Target, a DNA methyltransferase from Collinsella (possibly a single domain): MGKVLDEDLVYEILSVVAEIPAGCVASYGQIARLIGREKNSRLVGAVLSEADRYGDYPCHRVVNHAGRLAPNFPDQRALLTEEGVAFRDNGCVDMKKHQWNE

Starting binder, a nanobody: QVQLQESGGGLVQAGGSLRLSCTTSGLDISDAIVSWFRQAPGEEREFVGAIIVRRDRTDYADSVKGRFTISRDNAKNTFYLQMNSLKTEDTAVYYCAASERRSSFSYSSKSYWGQGTQVTVSS

Predicted complex (target, then binder):
């Protein structure tokens, strides 16, 4: 259970997530900036944790600013690898290569 | 409800081999992604490898490629991590993990992890 989220805000965030191409990733902060909530990237994380209630969204393509994967999303690495995403030795996505140029 | 249980850990000399098992219940094996992670004391959990059953594909962290192999036995609902040429830096608690099967790729608060099995590699 989490906060009750404004559904308009949820769909605004999920609409941005839906635009991330296969083979690319976006950071939480990047998504927050794109929806005009630049200082609230934790809101993006909260929405993504509930995204399956609203439909099929490519949430695996969202990582932190350093490319670190979500700790509670064990399938995320395999899903990104299927899309050709490269990882650095420390387990982070190679953001220079894969960060979305929206 | 998905449940995962690791077994097969233990003490082994460097250069040796060990086979870990991840027994599952409630998981649709035919459409599963099962991942192995490890965590040494004071370190973050680290990806080891994964099997994508539908695609019959495996992927491995660079540090274990060529030494570790993931396989499965559908009749036993069990996934295996075969670890060869073990090194002291492989010492860790090993976990298998999965999310509930889904058509979406969203985060899930229902990620399922085993309790872990200790692997200790002595020099």
């Amino acid at each position: 259970m989490g906060k009750v989220l404004d559904e308009d805000l949820v769909y605004e965030i999920l609409s941005v997530v839906a635009e991330i191409p296969a083979g690319c990733v976006a950071s939480y902060g990047q998504i927050a900036r794109l929806i005009g909530r630049e200082k609230n990237s934790r809101l993006v994380g909260a929405v993504l944790s509930e995204a399956d209630r609203y439909g099929d969204y490519p949430c695996h393509r969202v990582v932190n600013h350093a490319g670190r994967l979500a700790p509670n999303f064990p399938d995320q690495r395999a899903l990104l690898t299927e899309e050709g995403v490269a990882f650095r030795d420390n387990g982070c996505v190679d953001m220079k290569k894969h960060q979305w140029n929206e | 409800q998905v449940q995962l249980q690791e077994s097969g850990g233990g003490l082994v000399q460097a250069g040796g081999s060990l086979r870990l098992s991840c027994t599952t219940s409630g998981l649709d094996i035919s459409d599963a992604i099962v991942s192995w992670f490890r965590q040494a004391p004071g370190e973050e959990r680290e990806f080891v490898g994964a099997i994508i059953v539908r695609r019959d594909r495996t992927d491995y962290a660079d540090s274990v490629k060529g030494r570790f192999t993931i396989s499965r036995d559908n009749a036993k609902n069990t996934f295996y991590l075969q670890m060869n040429s073990l090194k002291t830096e492989d010492t860790a608690v090993y976990y298998c993990a999965a999310s509930e099967r889904r058509s979406s790729f969203s985060y899930s608060s229902k990620s399922y992890w085993g309790q872990g099995t200790q692997v200790t590699v002595s020099s």

The nanobody sits against the target's stretch from Pro74 to Glu82, which mixes nonpolar and charged side chains, while its CDR3 loop reaches the region around target Asp52 to His60. All structures and outcomes here are model predictions, not experimental measurements. Numbering is sequential along each chain. Substituted residues belong to the binder, and their contact partners to the target. Each mutant is compared with the baseline, the best design so far.

## Mutant 1: Ile33Arg/Ser111Gln

Ile33 in CDR1 packs against target Asp75, Ala78 and Leu79. Ser111 in CDR3 touches Pro74 and hydrogen-bonds to the Asn72 backbone. The mutant is far inferior by the score, with no reliable pose. A long, charged arginine may fit poorly against the nonpolar Ala78 and Leu79.

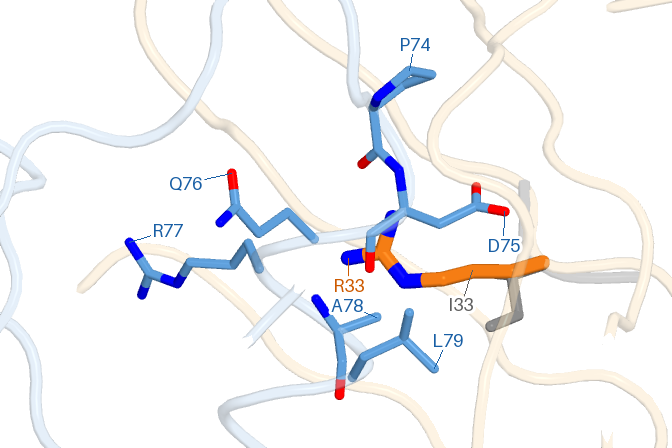
Ile33Arg overlaid on the earlier pose near target Asp75, Ala78 and Leu79, with the old side chain gray, the new one orange and target residues blue. Each close-up shows one of several predicted models, with close polar atoms joined by dashes; the description keeps to bonds found in a majority of the models.

## Mutant 2: Ser35Lys/Ser106Trp

Ser35 in CDR1 hydrogen-bonds to the backbone of target Pro74, and Ser106 in CDR3 to that of Asp52. The prediction puts this mutant far behind. No convincing complex forms, perhaps because larger side chains cannot reproduce these close backbone contacts.

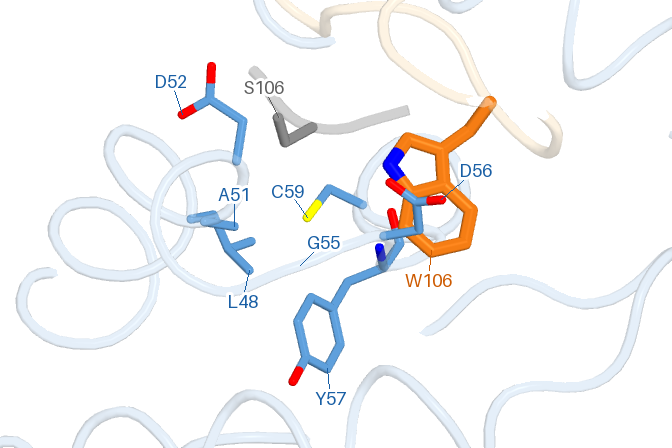
Ser106Trp overlaid on the earlier pose near target Ala51, Asp52 and Asp56.

## Mutant 3: Arg55Lys/Arg57Ser

In CDR2, Arg55 forms a salt bridge with target Glu82, while Arg57 has no lasting contact. The modelled interface improves, and this mutant becomes the baseline. Lys55 keeps the bridge and also packs against Glu82, which may explain the gain. Ser57 makes no stable contact, and binder Phe105 loses its backbone bond to His60.

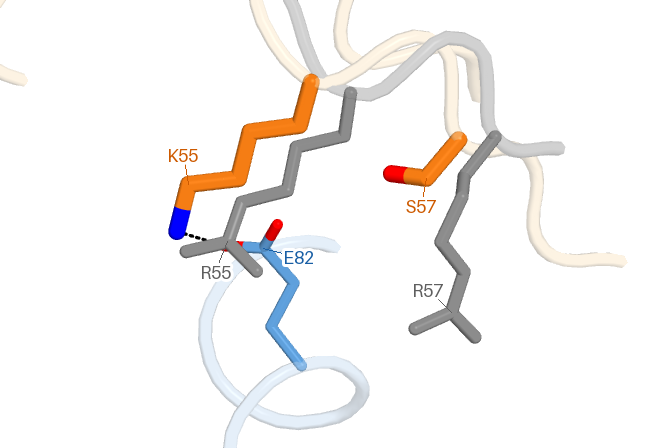
Arg55Lys/Arg57Ser with target Glu82.

## Mutant 4: Ser104Ile/Tyr107Leu

In CDR3, Ser104 grazes target Phe73. Tyr107 packs against Tyr28, Leu48, Ser49, Ala70 and Phe73, and hydrogen-bonds to Tyr28 and the Val62 backbone. This mutant is expected to be a weaker binder. Ile104 reaches Leu79, while Leu107 retains only Leu48 and Phe73. The lost hydrogen bonds are a possible cost, but the two effects cannot be separated.

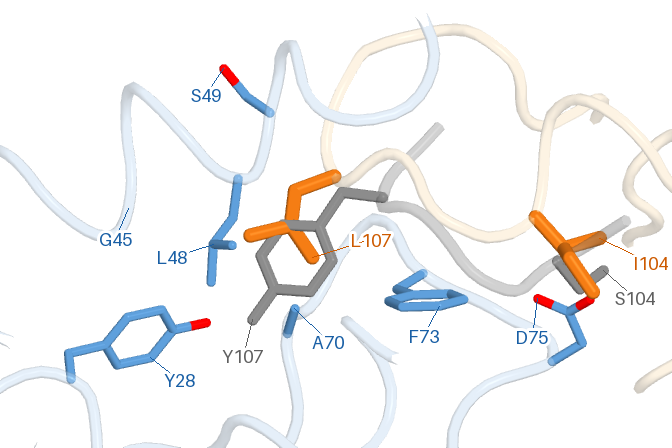
Ser104Ile/Tyr107Leu near target Tyr28, Leu48 and Phe73.

## Mutant 5: Ala98Pro/Ser106Lys

Ala98 in CDR3 brushes target Pro74, and Ser106 now lightly touches Ala51, Asp52, Cys59 and Phe73. The mutant comes out behind in the prediction. Lys106 packs against Asp52 without a salt bridge. Pro98 makes no lasting contact and may strain the base of the loop.

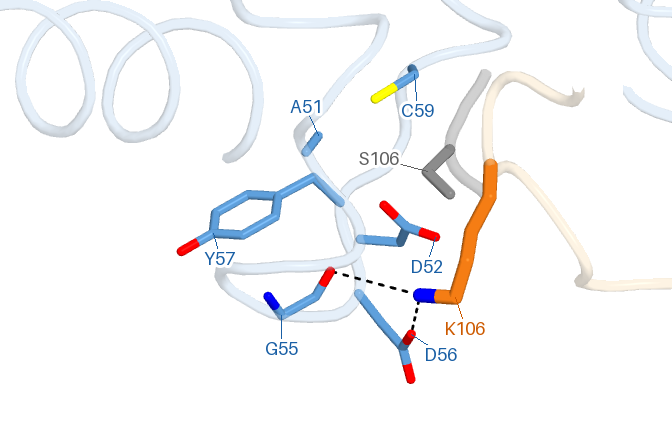
Ser106Lys near target Ala51, Asp52 and Cys59.

## Mutant 6: Ile52Tyr/Ser111Thr

Ile52 in CDR2 rests on target Ala78 and Glu82, and Ser111 on Pro74. By the model, this mutant is much less likely to bind. Its pose is uncertain, possibly because tyrosine is too bulky to lie against the helix as isoleucine does.

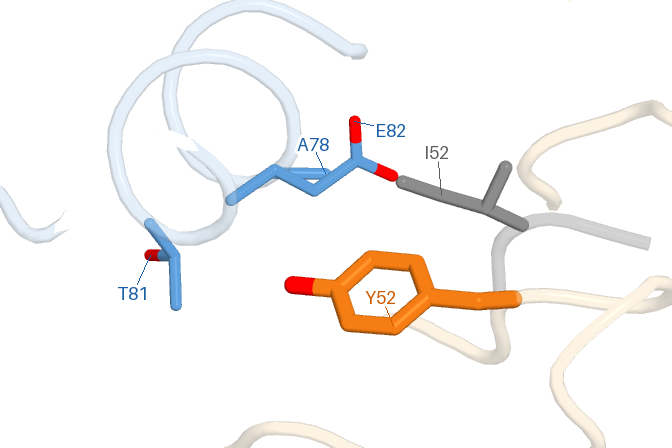
Ile52Tyr near target Ala78, Thr81 and Glu82.

## Mutant 7: Ser35Gln/Ser104Arg

Ser35 bonds to the backbone of target Pro74, and Ser104 skims Phe73. The modelled interface deteriorates sharply, leaving no dependable pose. As with lysine, a longer side chain at position 35 may not fit, although Arg104 could also be responsible.

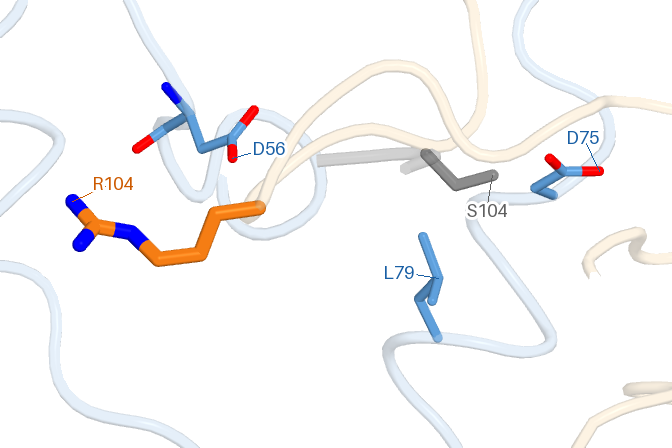
Ser104Arg overlaid on the earlier pose near target Asp56, Asp75 and Leu79.

## Mutant 8: Ile33Leu/Ser108Ile

Ile33 packs against target Asp75 and Leu79, and Ser108 in CDR3 grazes Asn72. The score ranks this mutant as far inferior, and the model cannot place it confidently. Leucine matches isoleucine in size, so either shape matters at position 33 or Ile108 disrupts the loop.

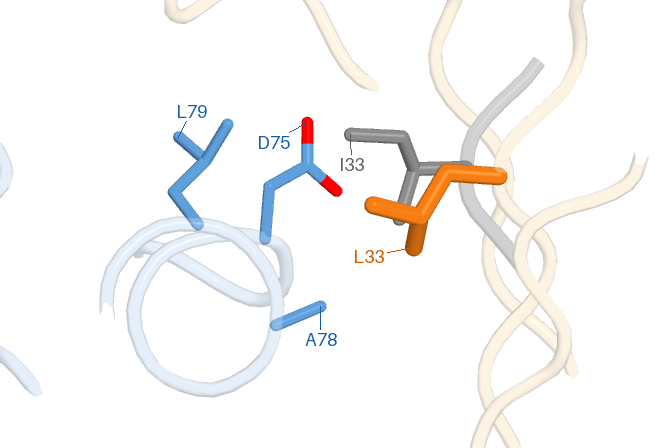
Ile33Leu near target Asp75, Ala78 and Leu79.

## Mutant 9: Ile33Val/Lys55Tyr

Ile33 contacts target Asp75 and Leu79, and Lys55 pairs with Glu82. A much weaker binder is predicted. The shorter Val33 keeps Asp75 but misses Leu79, and Tyr55 packs against Glu82 without a salt bridge. Both losses plausibly contribute.

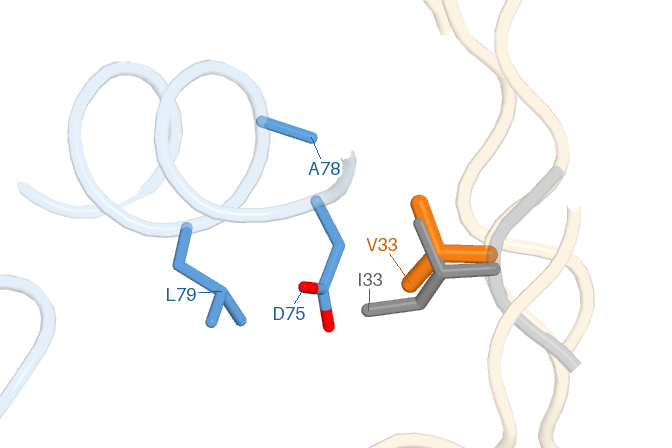
Ile33Val near target Asp75, Ala78 and Leu79.

## Mutant 10: Ile33Ser/Lys55Thr

The same residues change, Ile33 beside target Asp75 and Leu79 and Lys55 beside Glu82. This mutant falls far behind in the prediction. Ser33 hydrogen-bonds to Asp75, which binder Ser99 now touches too, but Thr55 has no stable partner. The new contacts apparently cannot replace the Leu79 packing and the charge pair.

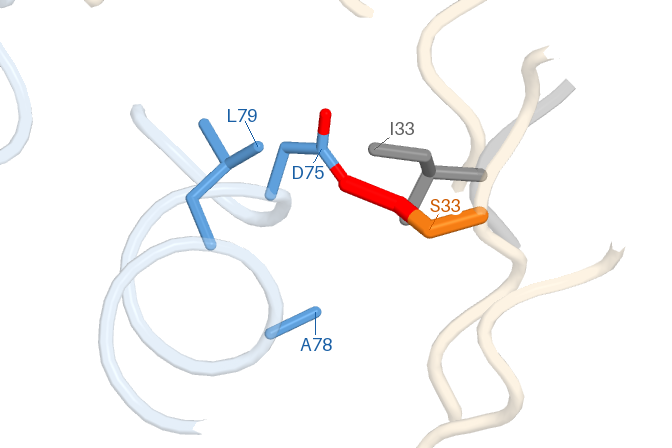
Ile33Ser near target Asp75, Ala78 and Leu79.

## Mutant 11: Ser35Asp/Ser104Ile/Tyr107Phe

Ser35 bonds to the target Pro74 backbone, Ser104 grazes Phe73, and Tyr107 lies among Tyr28, Leu48 and their neighbors. The mutant is inferior by the score. Asp35 touches Pro74 without the hydrogen bond, Ile104 has no lasting contact, and Phe107 only brushes His60. The loop appears displaced, with little gained in return.

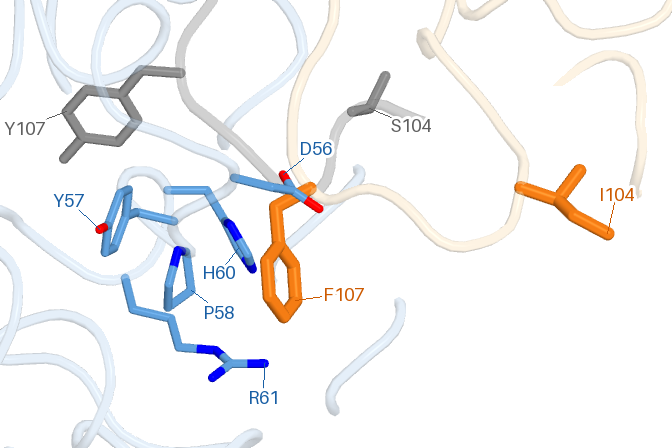
Ser104Ile/Tyr107Phe near target Tyr57, Pro58 and His60, with the old binder overlaid on the new pose.

## Mutant 12: Ile33Ser/Asp59Ser/Ser106Val

Ile33 packs against target Asp75 and Leu79, and Ser106 makes only glancing contacts. Asp59 in CDR2 forms a salt bridge with Arg77 and a hydrogen bond with Thr81. The model makes binding far less likely. Ser33 touches only Asp75, Ser59 merely packs against Thr81, and Val106 remains loosely engaged. A new bond from binder Ser57 to Glu82 seems too little to offset these losses.

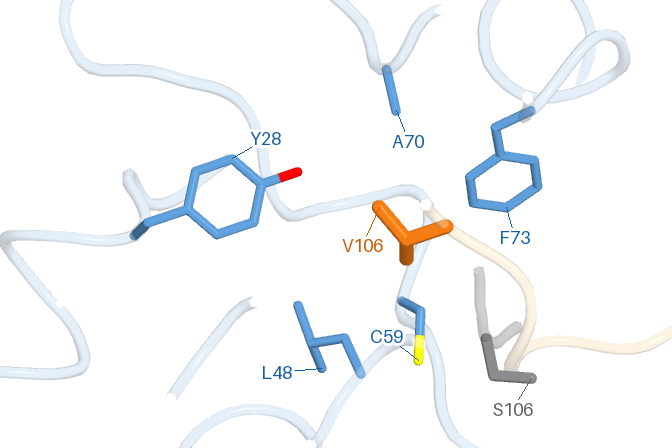
Ser106Val near target Leu48, Cys59 and Phe73, with the old binder overlaid on the new pose.

## Mutant 13: Ala97Ile/Phe105Met/Tyr107Gly

In CDR3, Ala97 touches target Pro74, Phe105 packs against His60 and bonds to the Cys59 backbone, and Tyr107 makes its broad contacts around Leu48. The modelled interface deteriorates. Ile97 keeps Pro74, Met105 moves to target Asp56 and Tyr57, and Gly107 hardly reaches Phe73. Removing that side chain probably costs packing, and binder Ser35 also loses its bond to Pro74.

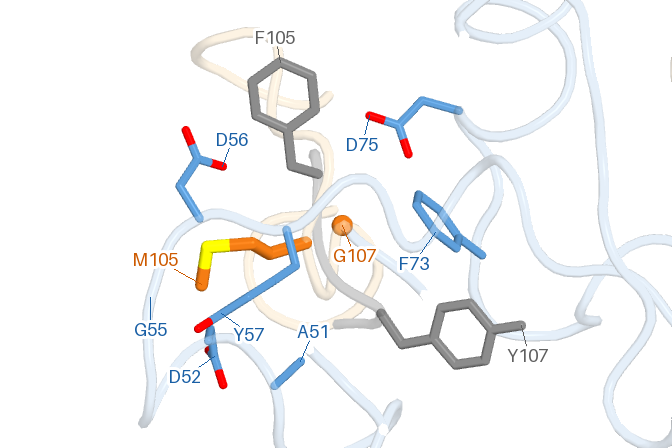
Phe105Met/Tyr107Gly near target Asp56, Tyr57 and Phe73.

## Mutant 14: Arg102Ser/Tyr107Met

Arg102 in CDR3 has no stable partner, while Tyr107 packs around target Leu48 and bonds to Tyr28 and the Val62 backbone. The mutant comes out ahead in the prediction and becomes the baseline. Ser102 hydrogen-bonds to Asp75, binder Phe105 regains its His60 backbone bond, and binder Ser108 packs against Ser49 and Glu50. Met107 keeps only Leu48 and Phe73, just as leucine does, so tyrosine's hydrogen bonds are dispensable here and the gain may arise elsewhere in the loop.

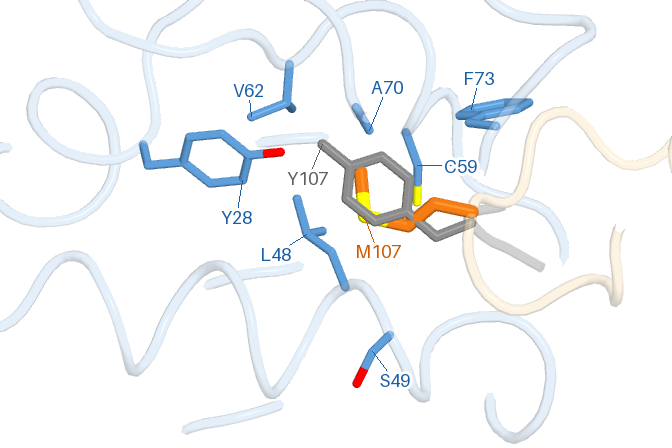
Tyr107Met near target Tyr28, Leu48 and Phe73.

## Mutant 15: Asp31Ile/Phe105Leu/Ser111Tyr

Asp31 in CDR1 has no lasting contact. Phe105 packs against target His60 and Leu79 and bonds to the Cys59 and His60 backbone, and Ser111 touches Pro74. This mutant is expected to be a stronger binder, and all three substitutions are carried forward.

The pose shifts. Ile31 stays clear of the target, Leu105 packs against Pro58, and Tyr111 lies on Phe73 and Pro74 while hydrogen-bonding to Asp75. Binder Arg101 gains a salt bridge with Asp75 and packing against Leu79, and framework Arg45 bonds to the Pro71 backbone, while Met107 leaves Leu48 and Phe73. The fuller engagement of Phe73 to Asp75 probably helps, though no substitution is isolated.

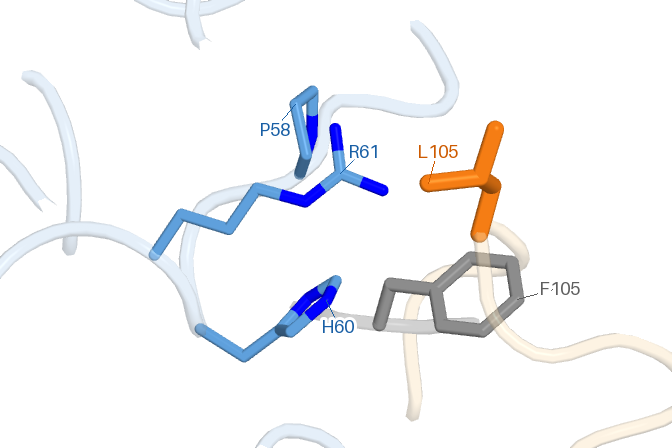
Phe105Leu near target Pro58, His60 and Arg61, with the old binder overlaid on the new pose.

## Mutant 16: Lys55Asn/Ser99Asp

Lys55 pairs with target Glu82, and Ser99 in CDR3 hydrogen-bonds to Asp75. By the score, the mutant is far inferior. Asn55 offers only a neutral hydrogen bond, and Asp99 puts a negative charge beside Asp75. Both changes likely suit these acidic partners poorly.

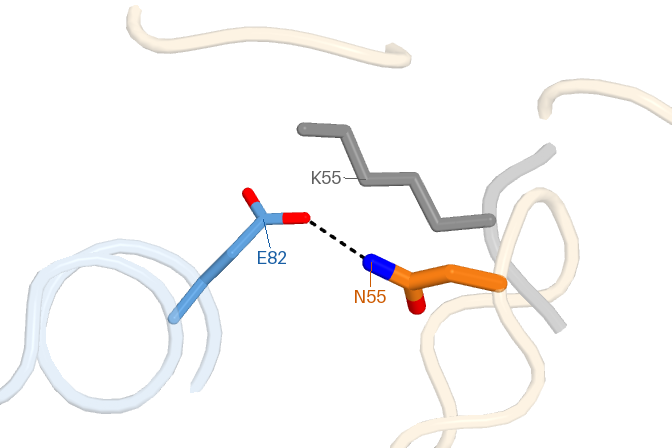
Lys55Asn with target Glu82.

## Mutant 17: Asp59Trp/Leu105Arg/Ser106Lys

Asp59 engages target Arg77 and Thr81, Leu105 rests on Pro58, and Ser106 grazes Asp56. The modelled interface deteriorates markedly, and the pose shifts. Trp59 packs against Thr81 and Glu82 without the salt bridge, Arg105 approaches target Arg61, and Lys106 packs against Asp56. The lost charge pair and added repulsion are plausible causes.

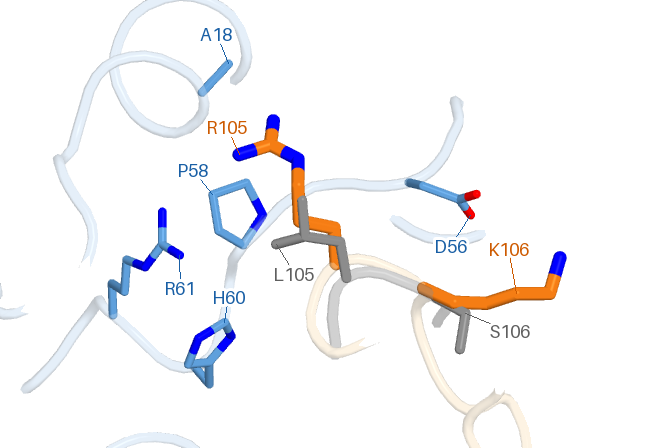
Leu105Arg/Ser106Lys near target Asp56, Pro58 and Arg61.

## Mutant 18: Ile52Glu/Ser106Val

Ile52 packs against target Ala78 and Glu82, and Ser106 lightly touches Asp56. The model finds this mutant much less likely to bind and gives no reliable pose. Glutamate would replace nonpolar packing with a like charge beside Glu82, a likely penalty.

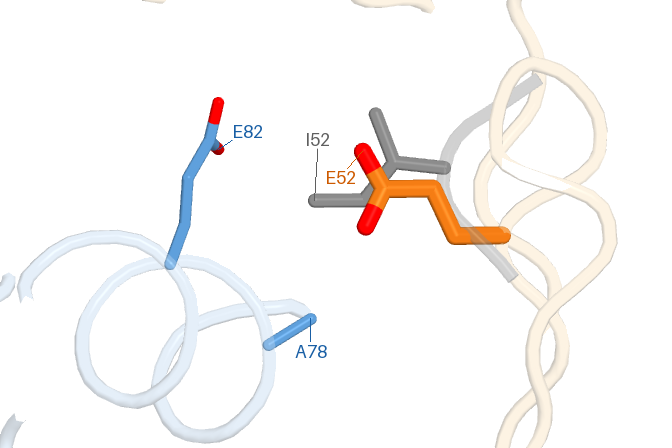
Ile52Glu near target Ala78 and Glu82.

## The best design and what the target favors

Mutant 15 is the best overall, far superior to the start by the score and with a confidently predicted interface. It carries Asp31Ile/Arg55Lys/Arg57Ser/Arg102Ser/Phe105Leu/Tyr107Met/Ser111Tyr.

Final sequence: QVQLQESGGGLVQAGGSLRLSCTTSGLDISIAIVSWFRQAPGEEREFVGAIIVRKDSTDYADSVKGRFTISRDNAKNTFYLQMNSLKTEDTAVYYCAASERSSSLSMSSKYYWGQGTQVTVSS

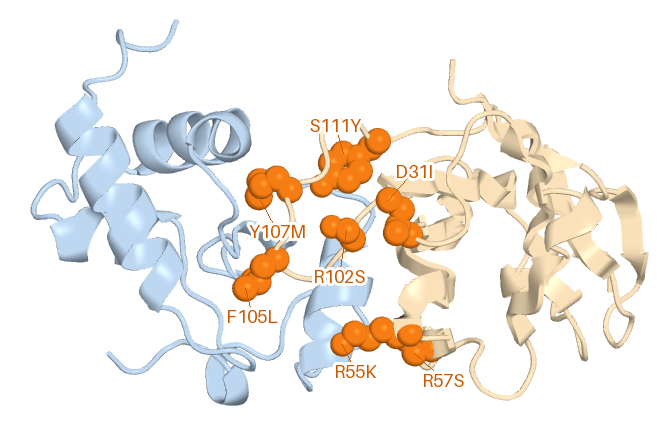
The final complex, with the target pale blue, the binder pale orange and side chains that differ from the start as orange spheres.

Because every mutant combines substitutions, preferences at single positions are inferences. The predictions favor isoleucine at binder positions 33 and 52, against target Leu79 and Ala78, and complementary charges from Lys55 to Glu82, Asp59 to Arg77 and Arg101 to Asp75. Target Pro74 is enclosed by binder Phe37, Ala97, Tyr111 and Trp113, with the small Ser35 bonding to its backbone. CDR3 is more adaptable, ending with nonpolar Leu105 on Pro58 and Met107 against target Ala51, Asp52, Asp56 and Cys59.

The predictions argue against replacing either isoleucine, enlarging Ser35 or Ser106, or removing the charges at binder positions 55 and 59. They also disfavor acidic side chains beside target Asp75 or Glu82, and a basic one near Arg61.